Student: The target is a bacterial DUF4258 domain-containing protein: MVDIETIQKRVQDGNYLVKSHAIIHALKEGFERQHIIEAVLNGKIIEEYPDSERVLICGNAILAKDVDIYLHVVCEYADPVYIEFVTAYIPDEIEWEKPPFKRRKR
The starting antibody Fv, numbered sequentially along each chain, is: VH: QVQLQQSGAELVKPGASVKLSCKASGYSFLAHPMQWVKQRPGQGLEWIGEIYPINRGTNYNQKFKGKATLTVDTSSSTAYMQLSSLTSEDSAVYYCANSYKLNTYWGQGTTLTVSS VL: DVVMTQTPLSLPVSLGDQASISCRSSQSLVVENGVSYLHWYLQKPGQSPKLLIYKVSNRASGVPDRFSGSGSGTDFTLKISRVEAEDLGVYFCSQDSFVPVTFGGGTKLEIK

Folding the sequences together gives this model.
């Protein structure tokens, strides 16, 4: 089990990895690696996948002056040194509440 | 225990479409992209693309855009690949894999034969 | 696309021999964090590929220590210190630093 502070400290220390897979995905949605990092650093764990040593983090990122969004970031914490950013996306308003920390009930 | 169970062999005619399935168990399906790989006899491996179940985002190898369509059903933890406008060049073994983490789990493969 | 070139295509050995397989990429696999996503797989006849080595030199869980990976930039090597019968099959390198993911053409490790 990992907590958000452990993840945030590794990210603050520069101990993270971003693969081109995640960056390409981010660019398709209109945000960049810096926004992924920002969202993690101010975010909260909203779902856990311990069998995979992964978590879903929700946090805020500033895209431009007076423009901010919430991002979801899937992080892997299996490596003893690095946090790996698996993917990131803008949460769908149909599936997620506002702000998007919980899934909507059906 | 992580398992990827693929659908059975397919024998199809040129010009048809086929939908291959890959049912995942033993891990958090939402947390991992699902990869698809083609292997023709005596030839190497070709990456087709990937799908992220958590938001259904995809990345395709440009060679397979228009040929392959990746989807998921998160309620059944199943990934699908549809191959359209089949030709003999599509005859191959197709694998699903969860290879992002490098502790990859591959399905057993689905053999597709496209024959007149 | 990054082209992955493996040599040799076929590697006949005797049991107990050391084996060495080369993989070369058409461009550096080092990404901005200094890591190279270069992996090695073994595919035995009639089976799916299995991961042996990830990120150049890390053995996957359950992989014997007679397997080792090394290299940097564009040149990578897989070594088997003492070949056993269970090691026979086709070895593939792959790169996952860039999309699309690409694979080497394979090296068949077989008994002389």
């Amino acid at each position: 089990m990992v907590d958000i502070e452990t993840i945030q400290k590794r990210v603050q220390d520069g101990n993270y990895l971003v693969k081109s897979h995640a960056i390409i995905h981010a660019l398709k949605e209109g945000f960049e690696r810096q926004h992924i990092i920002e969202a993690v650093l101010n975010g909260k764990i909203i779902e856990e996948y311990p069998d995979s040593e992964r978590v879903l983090i929700c946090g805020n990122a500033i895209l431009a002056k007076d423009v901010d969004i919430y991002l979801h970031v899937v992080c892997e914490y299996a490596d003893p040194v690095y946090i790996e950013f698996v993917t990131a996306y803008i949460p769908d308003e149909i599936e997620w509440e506002k702000p998007p920390f919980k899934r909507r009930k059906r | 225990q992580v398992q990827l169970q693929q659908s059975g062999a397919e024998l199809v005619k040129p010009g048809a479409s086929v939908k291959l399935s890959c049912k995942a168990s033993g891990y958090s399906f939402l947390a991992h992209p699902m990869q698809w790989v083609k292997q023709r006899p005596g030839q190497g491996l070709e990456w087709i693309g990937e799908i992220y179940p958590i938001n259904r985002g995809t990345n395709y190898n440009q060679k397979f855009k228009g040929k392959a369509t990746l989807t998921v059903d998160t309620s059944s933890s199943t990934a699908y690949m549809q191959l359209s406008s089949l030709t003999s060049e599509d005859s191959a073994v197709y694998y699903c894999a969860n290879s992002y983490k490098l502790n990859t789990y591959w399905g057993q493969g689905t053999t597709l034969t496209v024959s007149s | 696309d990054v082209v992955m070139t493996q040599t040799p295509l076929s590697l006949p050995v005797s049991l107990g021999d050391q084996a060495s397989i080369s993989c070369r990429s058409s461009q550096s696999l080092v990404v901005e964090n200094g890591v190279s996503y270069l992996h090695w797989y073994l595919q035995k006849p009639g089976q799916s590929p299995k991961l042996l080595i990830y990120k150049v030199s890390n053995r996957a869980s359950g992989v014997p220590d007679r397997f080792s990976g090394s290299g940097s930039g564009t040149d990578f090597t897989l070594k088997i210190s003492r070949v056993e019968a269970e090691d026979l099959g086709v070895y593939f390198c792959s790169q996952d630093s860039f999309v699309p993911v690409t694979f080497g053409g394979g090296t068949k490790l077989e008994i002389k």
Where does it sit?

Tutor: The site spans the target's helical residues, including His21, His25 and Ser52, strand residues such as Tyr49, Arg54, Val86 and Tyr89, and a loop carrying Leu17 and Lys19. Every structure and outcome here is a model's prediction, plausible but never measured.

Student: What happens with light-chain Y37A and V99K?

Tutor: The predicted effect is strongly negative. In the parent, the best design so far, Tyr37 rests against the target's Lys19, and Val99 against His21 and Ile24. No reliable pose emerges afterward. Losing the ring or placing charge on a nonpolar contact could each be responsible.

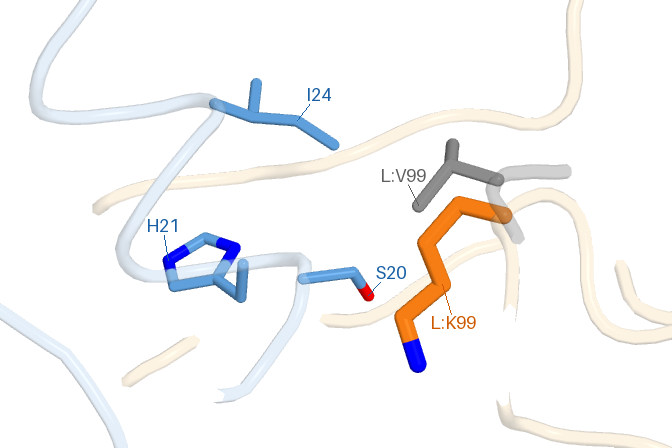
Light-chain V99K beside target Ser20, His21 and Ile24, with the old side chain gray, the new orange and target residues blue. Throughout, dashed lines are the polar contacts of just the one model drawn; the description keeps to bonds found in a majority of the models.

Student: And heavy-chain I54K with light-chain Y37F?

Tutor: This design is computed to be very unfavorable, and cannot be placed confidently. The parent's Ile54 nestles against target Leu56, Val74 and Tyr89, probably a poor home for lysine. Tyr37's missing hydroxyl may also matter.

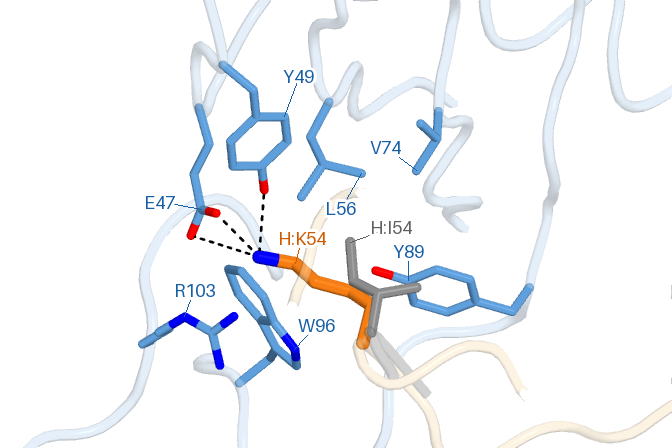
Heavy-chain I54K near target Leu56, Val74 and Tyr89.

Student: What about heavy-chain N55D alone?

Tutor: Its predicted effect is positive, making it the new parent. Like asparagine, aspartate hydrogen-bonds to target His25 and lies against Tyr89. The charge may strengthen that bond, but it also approaches the negative Glu29, so the contacts do not fully explain the gain.

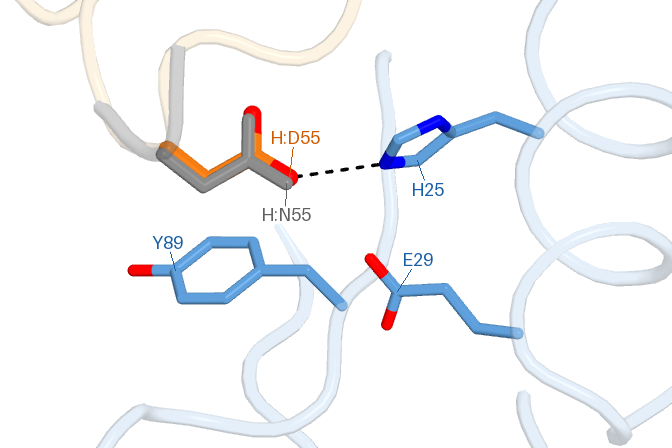
Heavy-chain N55D with target His25, Glu29 and Tyr89.

Student: How do heavy-chain H32K and light-chain V35F fare?

Tutor: They are computed to be highly unfavorable. His32 hydrogen-bonds to and presses against target Ser52 and Arg54, while Val35 touches Leu17. With both replaced, the pose is uncertain. Lysine might repel Arg54, or phenylalanine might crowd Leu17.

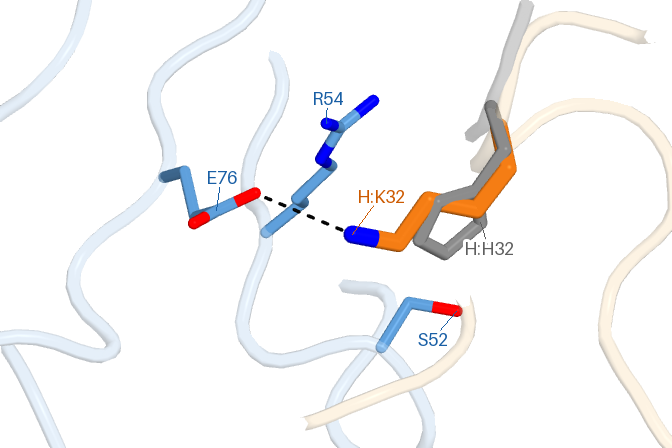
Heavy-chain H32K near target Ser52 and Arg54.

Student: Suppose we take heavy-chain Y52R and light-chain D96I?

Tutor: The predicted effect is sharply negative, leaving no dependable pose. Gone are Tyr52's ring against target Val86 and Thr87, and Asp96's salt bridge to Lys19 and hydrogen bond to His21. Both replacements look chemically mismatched, though their shares cannot be separated.

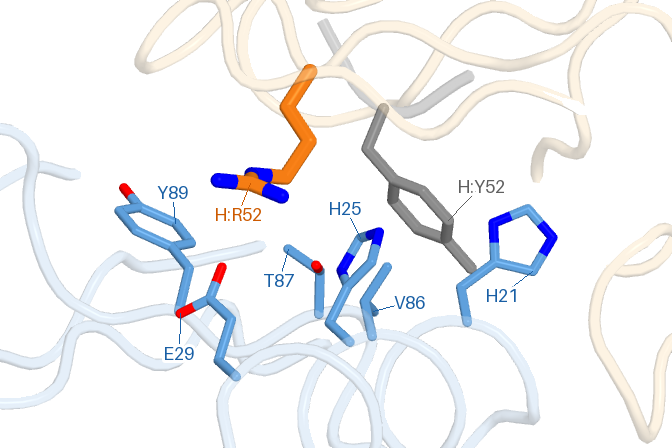
Heavy-chain Y52R near target Val86 and Thr87.

Student: And heavy-chain P33E with Y52F?

Tutor: The pair is computed to be favorable and becomes the parent. Pro33 only grazes the target, whereas Glu33 forms a salt bridge with its Arg54. Phe52 keeps the contact with Val86 and Thr87, suggesting that the hydroxyl is dispensable. Elsewhere, heavy-chain Leu102 reaches target Ala78 and light-chain Lys55 pairs with Asp79, so the credit is hard to assign.

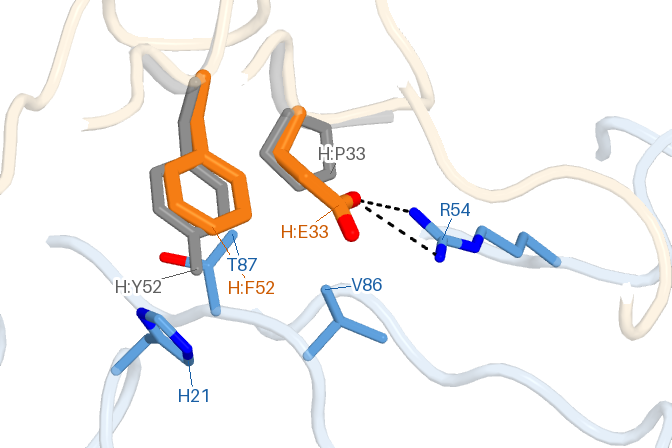
Heavy-chain P33E and Y52F with target Arg54, Val86 and Thr87.

Student: What do heavy-chain A31D and E50Y do?

Tutor: Their predicted effect is strongly negative. Both positions keep their partners: 31 meets target Tyr49 and Arg54, and 50 meets His21. However, heavy-chain His32 loses its hold on Arg54, and Ser28 leaves Tyr49. The damage may come from disturbing CDR-H1.

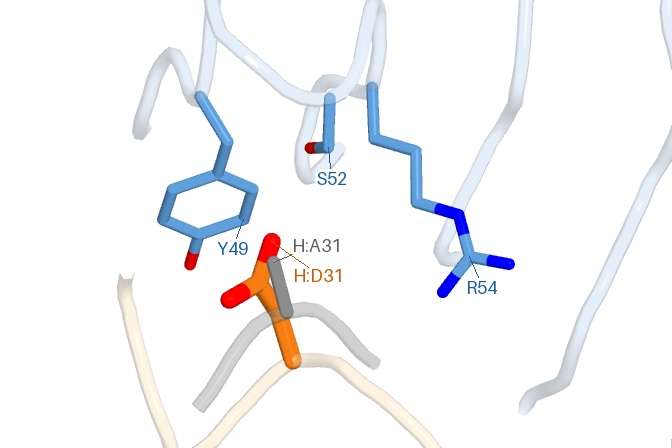
Heavy-chain A31D beside target Tyr49, Ser52 and Arg54.

Student: What about light-chain D96S?

Tutor: It is computed to be neutral, so the parent stays. The salt bridge to target Lys19 gives way to a backbone hydrogen bond with Ser20. Heavy-chain Glu33 now pairs with Lys19, which may compensate.

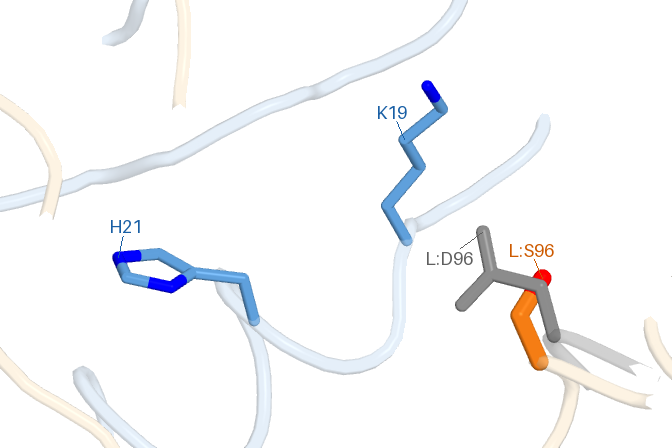
Light-chain D96S near target Lys19 and His21.

Student: And heavy-chain L102T with light-chain F98W?

Tutor: The predicted effect is negligible, and neither is kept. Thr102 gives up leucine's contact with target Ala78, while Trp98, like phenylalanine, merely brushes Ser20. Both positions seem peripheral.

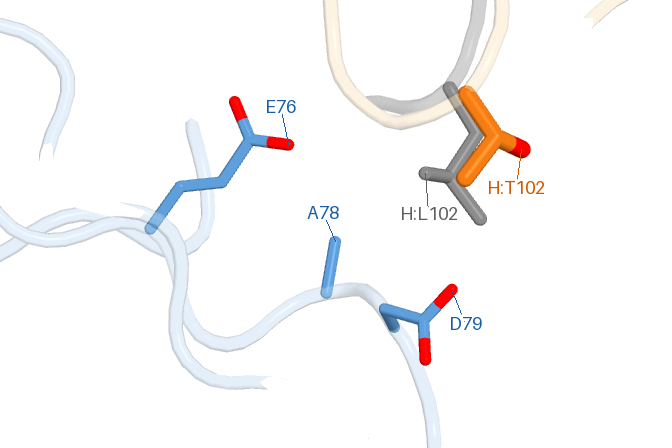
Heavy-chain L102T near target Glu76, Ala78 and Asp79.

Student: How does light-chain N33G fare?

Tutor: This too is computed to be neutral, leaving the parent in place. Asn33 hydrogen-bonds to the target backbone at Gly14 and Tyr16 and touches Tyr82. Glycine instead bonds to Tyr82 through its own backbone, perhaps a fair exchange.

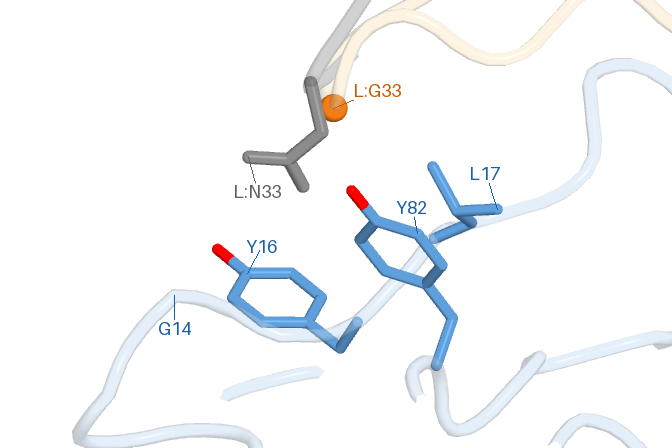
Light-chain N33G with target Gly14, Tyr16 and Tyr82.

Student: What about heavy-chain Y100R and L102M?

Tutor: No real change is predicted, and the parent stands. Arg100 preserves tyrosine's hydrogen bond to the backbone of target Asp51 but loses the ring's packing against Asp51 and Ser52. Met102 lets go of Ala78. This part of CDR-H3 appears tolerant.

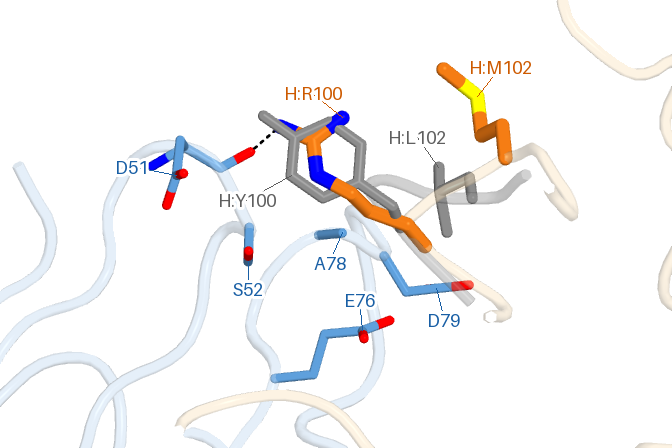
Heavy-chain Y100R and L102M near target Asp51, Ser52 and Ala78.

Student: And heavy-chain A31P with E33W?

Tutor: The predicted effect is positive, giving a new parent. Pro31 retains alanine's contact with target Tyr49 and backbone bond to Arg54, and now also leans on Arg54. Trp33 surrenders the salt bridge, but lies against His21 and Thr87 and hydrogen-bonds to Val86's backbone. Nearby, heavy-chain Phe52 reaches target Val74 as Ile54 withdraws from it. A fuller fit plausibly outweighs the lost charge pair, though neither replacement is tested alone.

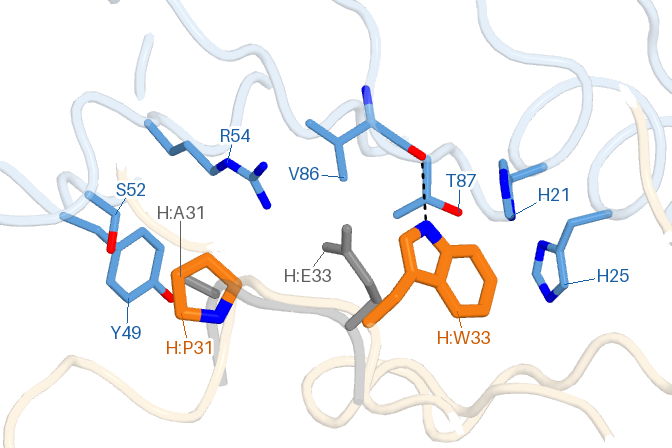
Heavy-chain A31P and E33W with target His21, Tyr49, Arg54, Val86 and Thr87.

Student: What happens with heavy-chain L30F and E50K?

Tutor: They are computed to be very unfavorable, with no trustworthy pose. In the parent, Leu30 touches target Tyr49 and Glu50 hydrogen-bonds to His21. Charge reversal beside His21 is one suspect, and extra bulk beside Tyr49 another.

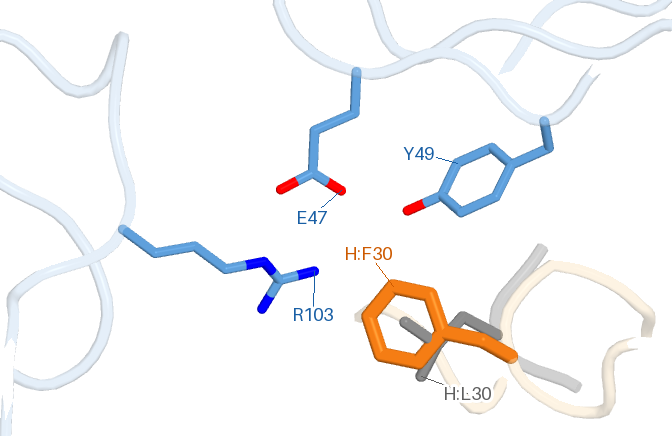
Heavy-chain L30F, overlaid on the parent's pose, near target Glu47, Tyr49 and Arg103.

Student: And heavy-chain Y27S with light-chain D96G?

Tutor: The predicted effect is negative. Position 27 scarcely reaches target Asp51 either way. Gly96 gains a backbone bond to Ser20 but forfeits the Lys19 salt bridge and the His21 contacts. Unlike the serine design, this one has no heavy-chain Glu33 to cover Lys19, which may explain the difference. Ser27 could contribute too, since heavy-chain His32 loses its packing on target Ser52.

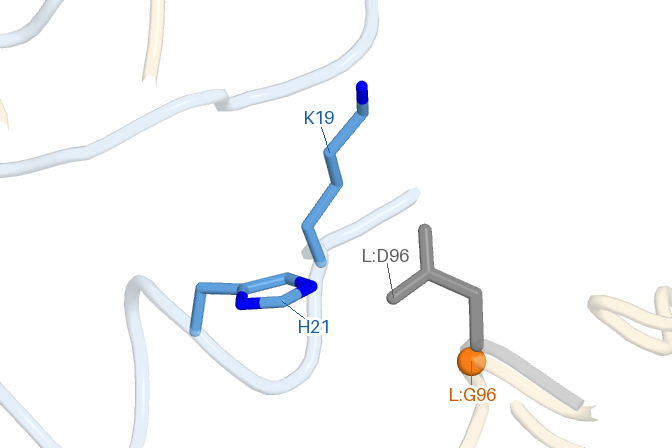
Light-chain D96G near target Lys19 and His21.

Student: What about light-chain D96E and F98H?

Tutor: The result is computed to be neutral, so the parent remains. Glu96 maintains the Lys19 salt bridge and His21 hydrogen bond, and His98 still only skims target Ser20. Backbone bonding to Ser20 shifts from light-chain Ser97 and Val99 to Glu96. Either acid seems to serve.

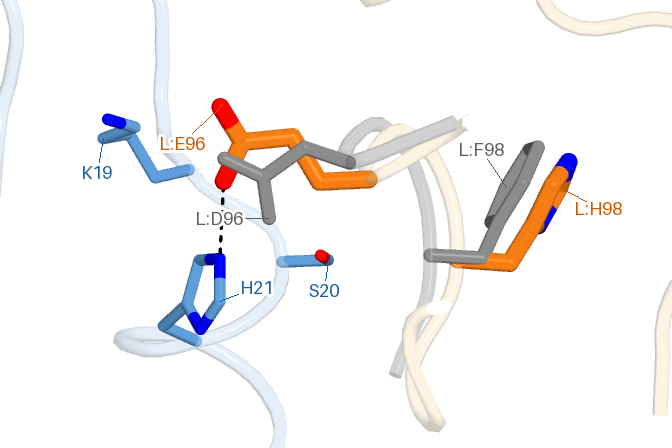
Light-chain D96E and F98H with target Lys19, Ser20 and His21.

Student: Which design is best overall?

Tutor: The one carrying heavy-chain A31P, P33W, Y52F and N55D, computed to be far more favorable than the start: VH: QVQLQQSGAELVKPGASVKLSCKASGYSFLPHWMQWVKQRPGQGLEWIGEIFPIDRGTNYNQKFKGKATLTVDTSSSTAYMQLSSLTSEDSAVYYCANSYKLNTYWGQGTTLTVSS VL: DVVMTQTPLSLPVSLGDQASISCRSSQSLVVENGVSYLHWYLQKPGQSPKLLIYKVSNRASGVPDRFSGSGSGTDFTLKISRVEAEDLGVYFCSQDSFVPVTFGGGTKLEIK

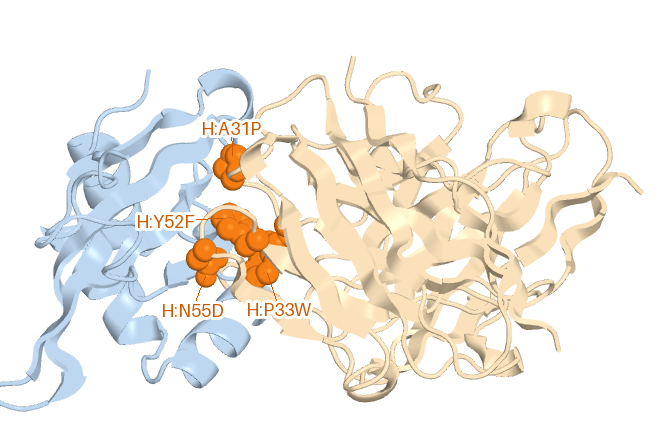
The final complex, with the target pale blue, the binder pale orange and side chains differing from the start as orange spheres.

Student: So what does this target want from a binder?

Tutor: The predictions favor heavy-chain rings against its central surface: Trp33 on His21 and Thr87, Phe52 on Val74, Val86 and Thr87, and Pro31 on Tyr49 and Arg54. Around these, they favor keeping heavy-chain Ile54 nonpolar, His32 bonded to Ser52 and Arg54, and acids at 50 and 55 facing the target's histidines.

On the light-chain side, they favor an acid at 96 for Lys19, unless another acid takes over, with Tyr37 and the compact Val35 and Val99 retained. Light-chain 33 and 98 and heavy-chain 100 and 102 look more forgiving.

The main thing to avoid appears to be new positive charge in the core, at heavy-chain 32, 50, 52 or 54, or light-chain 99. Every such design fares much worse in the predictions, although each also carries a second replacement.